Interviewer: The target is the Aspergillus allergen Asp f 15: MKFTAVLSLLPLLLTSSLAAPVEVEIEERAAAAASTVSWDAKFDVAGSSMTTVACSDGTNGLMTKGYSTFGSLPSFPRIGGAPTIPGWNSPQCGACYSLEYNGRSIYITAIDAAPGGFNIGMTAMNTLTNGQAEALGRLKDIRFGFMRCVNADLNE

The starting minibinder is: QFNFTDEQMDKLPLKYFLAAEELHEILKANPDLSDEEYIEKYKELLKKYMSENPVLGKYWKYYYGK

Computed backbone of the complex, before any changes:
Amino acid sequence: MKFTAVLSLLPLLLTSSLAAPVEVEIEERAAAAASTVSWDAKFDVAGSSMTTVACSDGTNGLMTKGYSTFGSLPSFPRIGGAPTIPGWNSPQCGACYSLEYNGRSIYITAIDAAPGGFNIGMTAMNTLTNGQAEALGRLKDIRFGFMRCVNADLNE
Amino acid sequence: QFNFTDEQMDKLPLKYFLAAEELHEILKANPDLSDEEYIEKYKELLKKYMSENPVLGKYWKYYYGK
Repeated sequence: MKFTAVLSLLPLLLTSSLAAPVEVEIEERAAAAASTVSWDAKFDVAGSSMTTVACSDGTNGLMTKGYSTFGSLPSFPRIGGAPTIPGWNSPQCGACYSLEYNGRSIYITAIDAAPGGFNIGMTAMNTLTNGQAEALGRLKDIRFGFMRCVNADLNE
Repeated sequence: QFNFTDEQMDKLPLKYFLAAEELHEILKANPDLSDEEYIEKYKELLKKYMSENPVLGKYWKYYYGK
């Protein structure tokens, strides 16, 4: 092809290479980003209504997918608020995260808004902290990443 | 309401990750930051990473911009 031989490929390759390396580098950083996490025992209450959280109804809500209570979620009690959910009907409702602290990891399904950090149940925090949820309170230096939900119903 | 392209939807989590990394550095430098200051800095960082695109800017304004 004639225009490929004219070195037009060099500028196109450079722009593609520059865009790709920059996006990959940014994605790798963002995929393992730092956060805070707090706990709230309300997320351990199976009978709690989904109407009480940001991911209630609406096109992206969990009630719309058939989940009316916290305990109806397959991942309960590994649920909580995420900093990626700013409010009602967020496109990030139902997304799943890995949280890591001191070599321990848990997986959380996001059901609620939480400004600037995660807010998870006491059971989930005790799993993350080896039973130290009450002693530690809010953690200010955890790692989080997006992951595929272990329950295909929420992820698909 | 926002008319996201597939690319914009795929990149939205990355904007949150970038803001979170920068916010973490601010917290390390300012460990006594109040909850209100923390939330305001988070909103400002999200604005920075979302303003480059008009659709993401509308998303930011809807949820954070009051």

Designer: All structures and binding effects here are predicted by computation rather than measured in a laboratory.

Interviewer: What does A20L do in the binder's first helix?

Designer: It is strongly favored by the calculation and becomes the baseline. Alanine meets only the target's F144, while leucine also reaches P83 and G116, probably filling nonpolar space that a methyl group leaves open. Elsewhere, binder L27 gains contact with target K140, and binder Y42 with target P115.

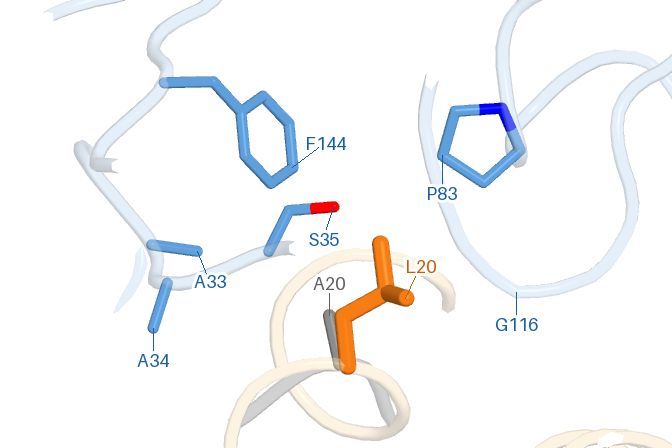
A20L near target P83, G116 and F144, with the old side chain gray, the new one orange and target residues blue. Here and below, any dashes link polar atoms that lie close in one sampled model; the text counts only contacts that most of the models share.

Interviewer: What about L12Q, in the same helix?

Designer: The calculation disfavors it, so L12 stays. Leucine rests against the target's Q92, whereas glutamine only grazes Q92 and P91. A polar amide seems a poor substitute for leucine's close nonpolar fit.

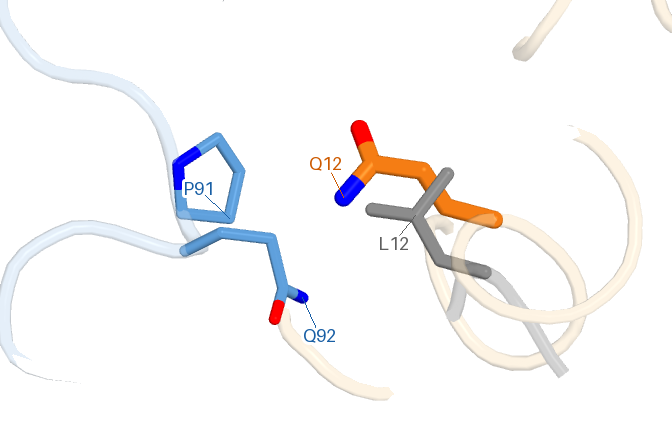
L12Q beside target P91 and Q92.

Interviewer: How does L20I compare with the baseline?

Designer: It is strongly disfavored. Leucine's contacts with target P83, G116 and F144 give way to a complex that cannot be placed reliably. Isoleucine is just as large and greasy but branches closer to the backbone, so shape likely matters here.

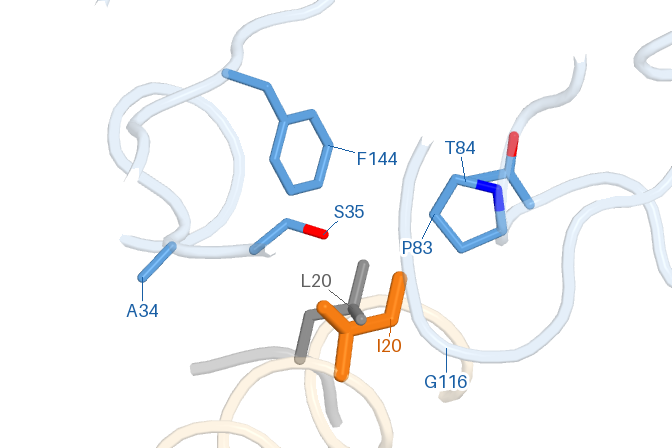
L20I among target residues including P83, G116 and F144.

Interviewer: And L23Y, also in the first helix?

Designer: The calculation strongly disfavors this swap. Leucine only brushes the target's G116, and with tyrosine no dependable binding arrangement emerges. So light a contact doesn't explain the loss, though the ring may disturb the binder's own packing.

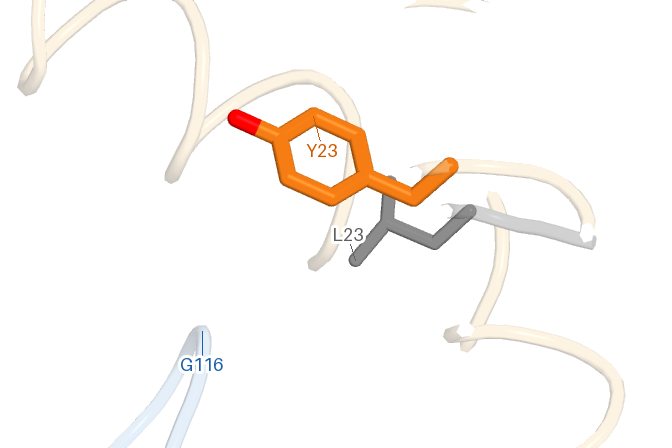
L23Y beside target G116.

Interviewer: What happens with Y64P, in the third helix?

Designer: It is heavily disfavored. Tyrosine lies against the target's P86, while the proline variant has no trustworthy placement. Proline lacks the backbone NH needed for helical hydrogen bonding, so it may distort the segment carrying binder Y63, which also grips the target.

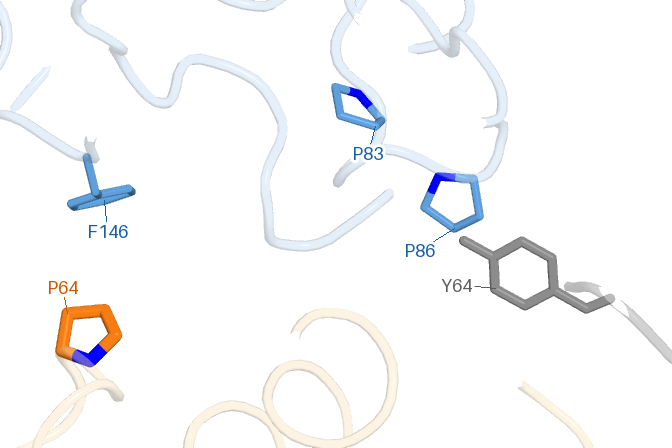
Y64P laid onto the earlier design's pose, near target P83, P86 and F146.

Interviewer: Back in the first helix, how does F17A fare?

Designer: This one is favored, and the baseline now carries A20L+F17A. Phenylalanine spreads across target A30, A31, A33, F144 and F146. Alanine keeps only F146, which binder P13 now touches too. The ring may have been crowding the helix against the target, a reminder that more contact need not mean a better fit.

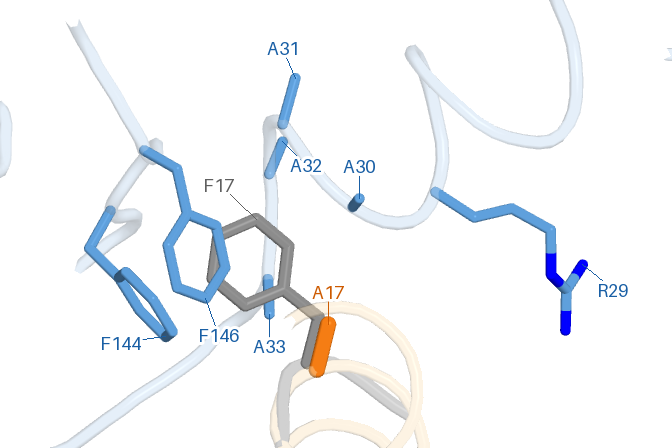
F17A near target residues including A30, A31, A33, F144 and F146.

Interviewer: What does I39P do in the second helix?

Designer: The calculation comes out strongly against it. Isoleucine sits against the target's P115, and with proline the binder's position becomes uncertain. A disrupted helix, the loss of that nonpolar contact, or both could be responsible.

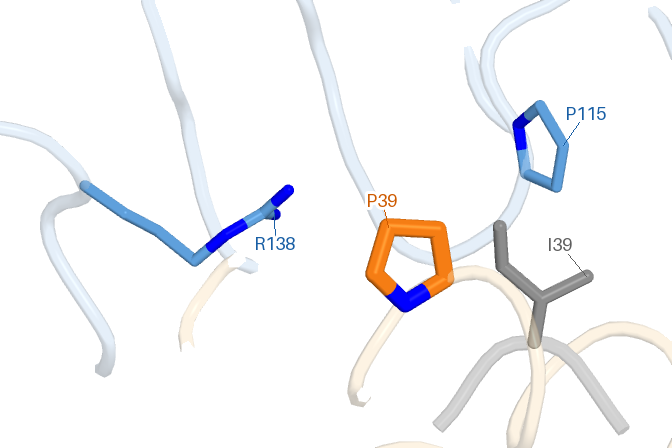
I39P near target P115 and R138.

Interviewer: And D10Y, early in the first helix?

Designer: It is neither favored nor disfavored, so D10 remains. Aspartate has no lasting contact with the target, and tyrosine merely skims the target's E27. An aromatic ring apparently adds little without a surface to settle on.

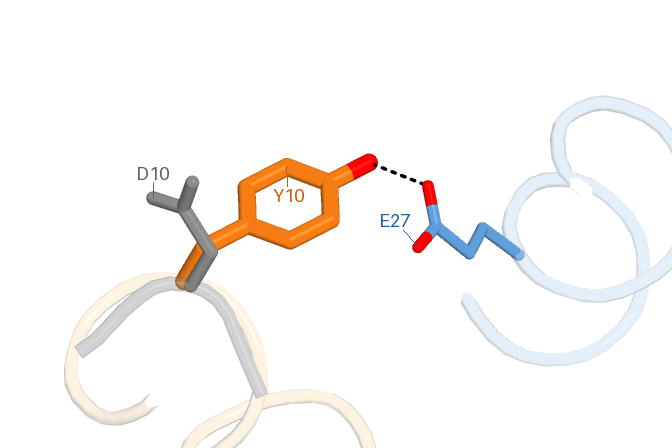
D10Y near target E27.

Interviewer: What comes of L23Q?

Designer: It is strongly disfavored, although glutamine brushes target G116 just as leucine does. The contacts offer no explanation. Since tyrosine also fares badly, I infer that a nonpolar side chain of leucine's size helps hold the binder in shape.

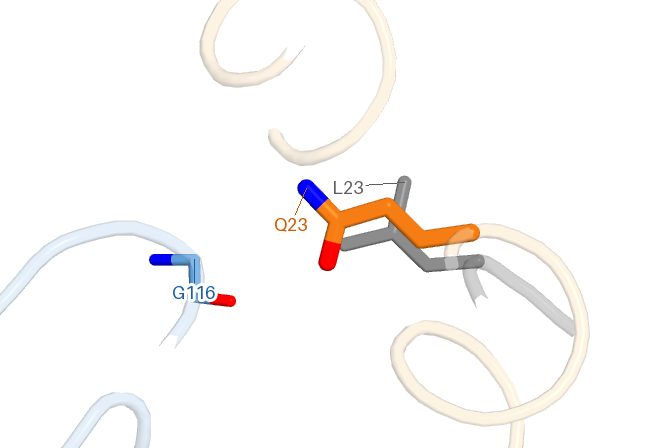
L23Q beside target G116.

Interviewer: How about K66Q, at the binder's C-terminus?

Designer: The calculation is indifferent, and lysine stays. Neither side chain engages the target steadily, so removing this positive charge seems to matter little.

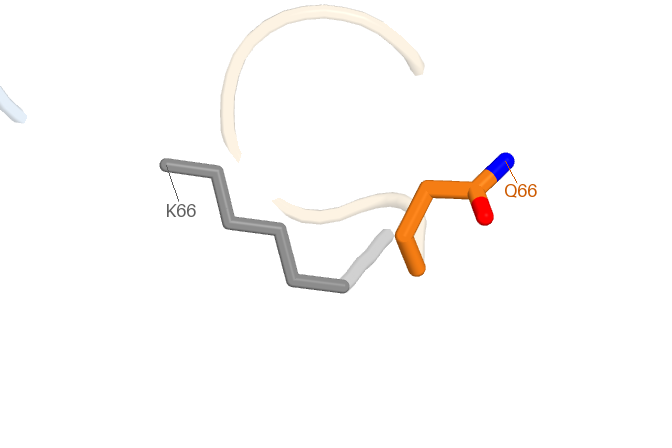
K66Q, with no target residue close enough to be drawn.

Interviewer: What does the round with P13R show?

Designer: Arginine is favored and joins the baseline, now A20L+F17A+P13R. Both residues touch the target's F146. Binder Y38 gains contact with target T36 but loses its hydrogen bond to the backbone of target G116. Binder Y16 also loses touch with target P83, and binder L20 with G116. These changes don't clearly explain the gain. Arginine may suit the first helix better than proline, or lie more comfortably along the aromatic ring.

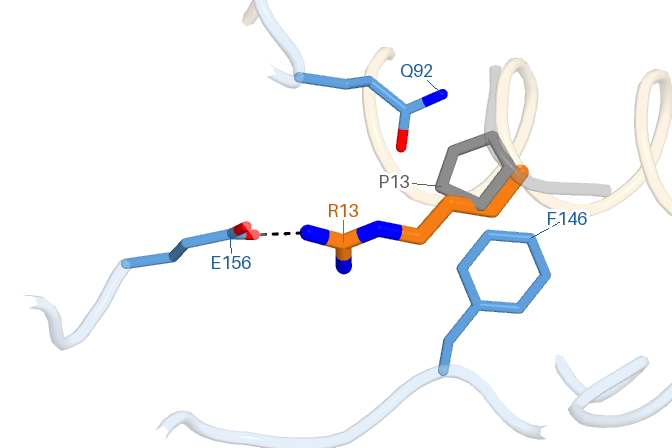
P13R near target Q92, F146 and E156.

Interviewer: On that baseline, what does L12E do?

Designer: It is strongly disfavored by the calculation. Glutamate keeps leucine's contact with target Q92 and adds a hydrogen bond to it, as does binder R13, but the whole binder shifts. Binder Y38 and Y42 regain links to target G116 and P115, respectively. Meanwhile binder I39 leaves P115, and binder Y63 loses its hydrogen bond to the backbone of target N89. The new bonds may not repay the cost of moving the binder and partly burying a charge.

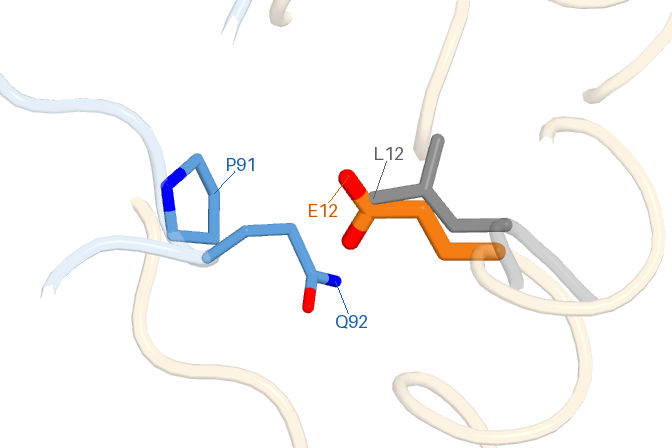
L12E beside target P91 and Q92.

Interviewer: And L12F at the same position?

Designer: The calculation disfavors it, so leucine is retained. Phenylalanine still meets target Q92, and binder L20, Y38 and Y42 regain contacts around target P115 and G116, but binder M9 comes away from target P91. Taken with glutamine and glutamate, this suggests the site wants a nonpolar side chain less bulky than a ring.

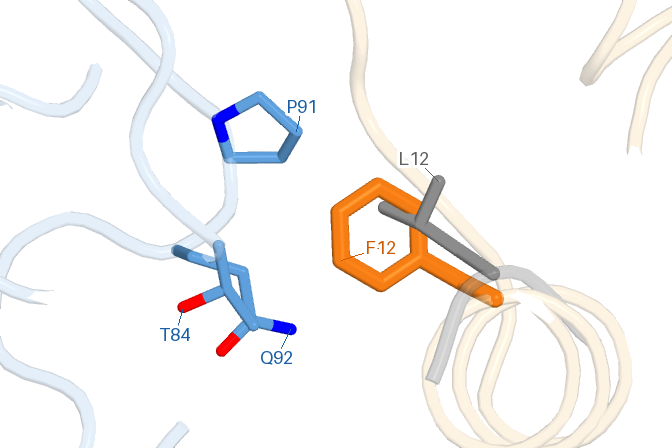
L12F near target T84, P91 and Q92.

Interviewer: What is the effect of Y64E?

Designer: It comes out about even, and Y64 stays. Glutamate gives up tyrosine's contact with target P86, while binder Y42 picks up target P115. The ring therefore looks dispensable, which points to the backbone as the trouble with proline here.

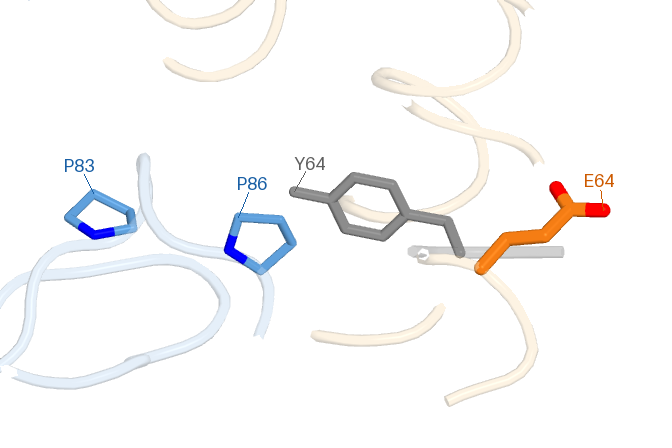
Y64E near target P83 and P86.

Interviewer: How does E21D fare in the first helix?

Designer: The calculation has no real preference, leaving E21 in place. Both acids form a salt bridge with target R143 and a hydrogen bond to the backbone of target A34, and aspartate also touches target A33. The shorter side chain can apparently still deliver its carboxylate to the same partners.

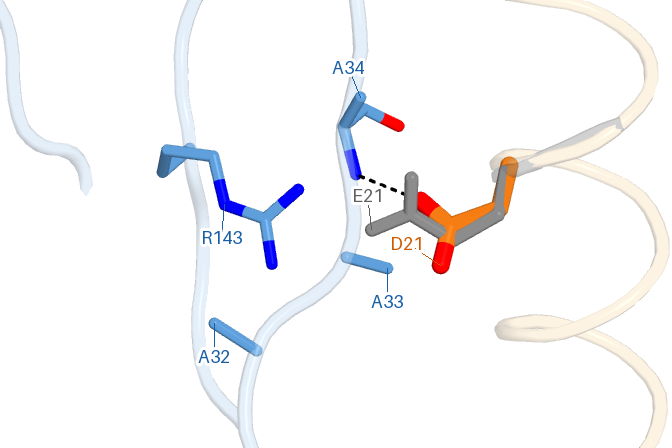
E21D near target A32, A33, A34 and R143.

Interviewer: What about K15R?

Designer: It is neutral in the calculation and isn't carried forward. The swap preserves the positive charge, and neither residue holds a steady contact with the target.

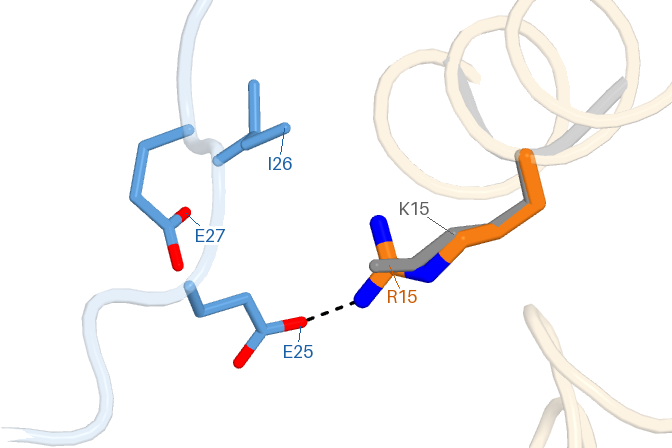
K15R near target E25, I26 and E27.

Interviewer: And its neighbor, L14I?

Designer: Neither version is favored over the other, so L14 remains. Leucine has no persistent target contact, while isoleucine leans on the target's E27. Nonpolar contact with a charged residue on the fringe of the interface probably offers little.

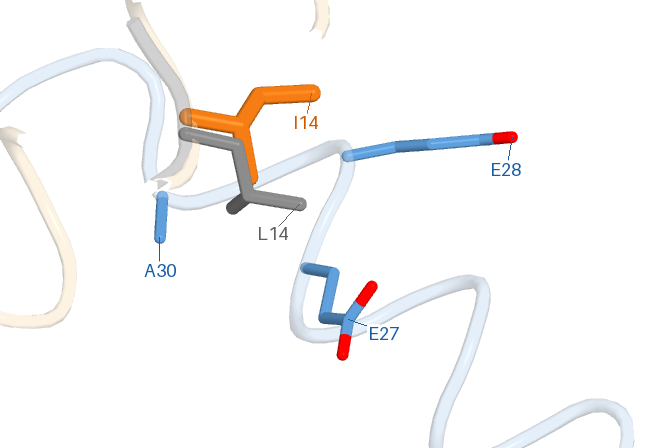
L14I near target E27, E28 and A30.

Interviewer: Which design comes out best overall?

Designer: The one carrying A20L+F17A+P13R. It is strongly favored over the start, and its interface is predicted with confidence.

Its sequence is: QFNFTDEQMDKLRLKYALALEELHEILKANPDLSDEEYIEKYKELLKKYMSENPVLGKYWKYYYGK

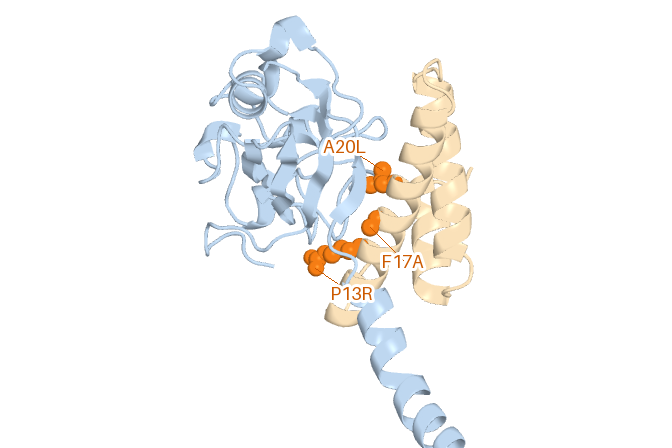
The final complex, with the target pale blue, the binder pale orange and side chains that differ from the start as orange spheres.

Interviewer: What does this target want from a binder?

Designer: The predictions favor a first helix with well-fitted side chains. That means leucine at binder position 20 against target P83 and F144, leucine at 12 against target Q92, and leucine at 23, perhaps for the binder's own structure. Near target F146, they prefer small alanine to phenylalanine at binder position 17, and arginine to proline at 13. Either acid serves at binder position 21, pairing with target R143.

The modelled interface also rests on binder I39 against target P115, and on residues that no swap tests. Binder F4 and M9 cover target P91, binder H24 hydrogen-bonds to target D141, and binder D35 pairs with target R138. Binder Y16, Y38, Y42 and Y59 lie against the target's loops, while binder Y63 bonds to the backbone of target W88, N89 and S90.

The swaps tried at binder positions 10, 14, 15 and 66 make little predicted difference, as does glutamate at 64. The predictions weigh against proline at 39 or 64, isoleucine at 20, and polar or aromatic replacements for the leucines at 12 and 23.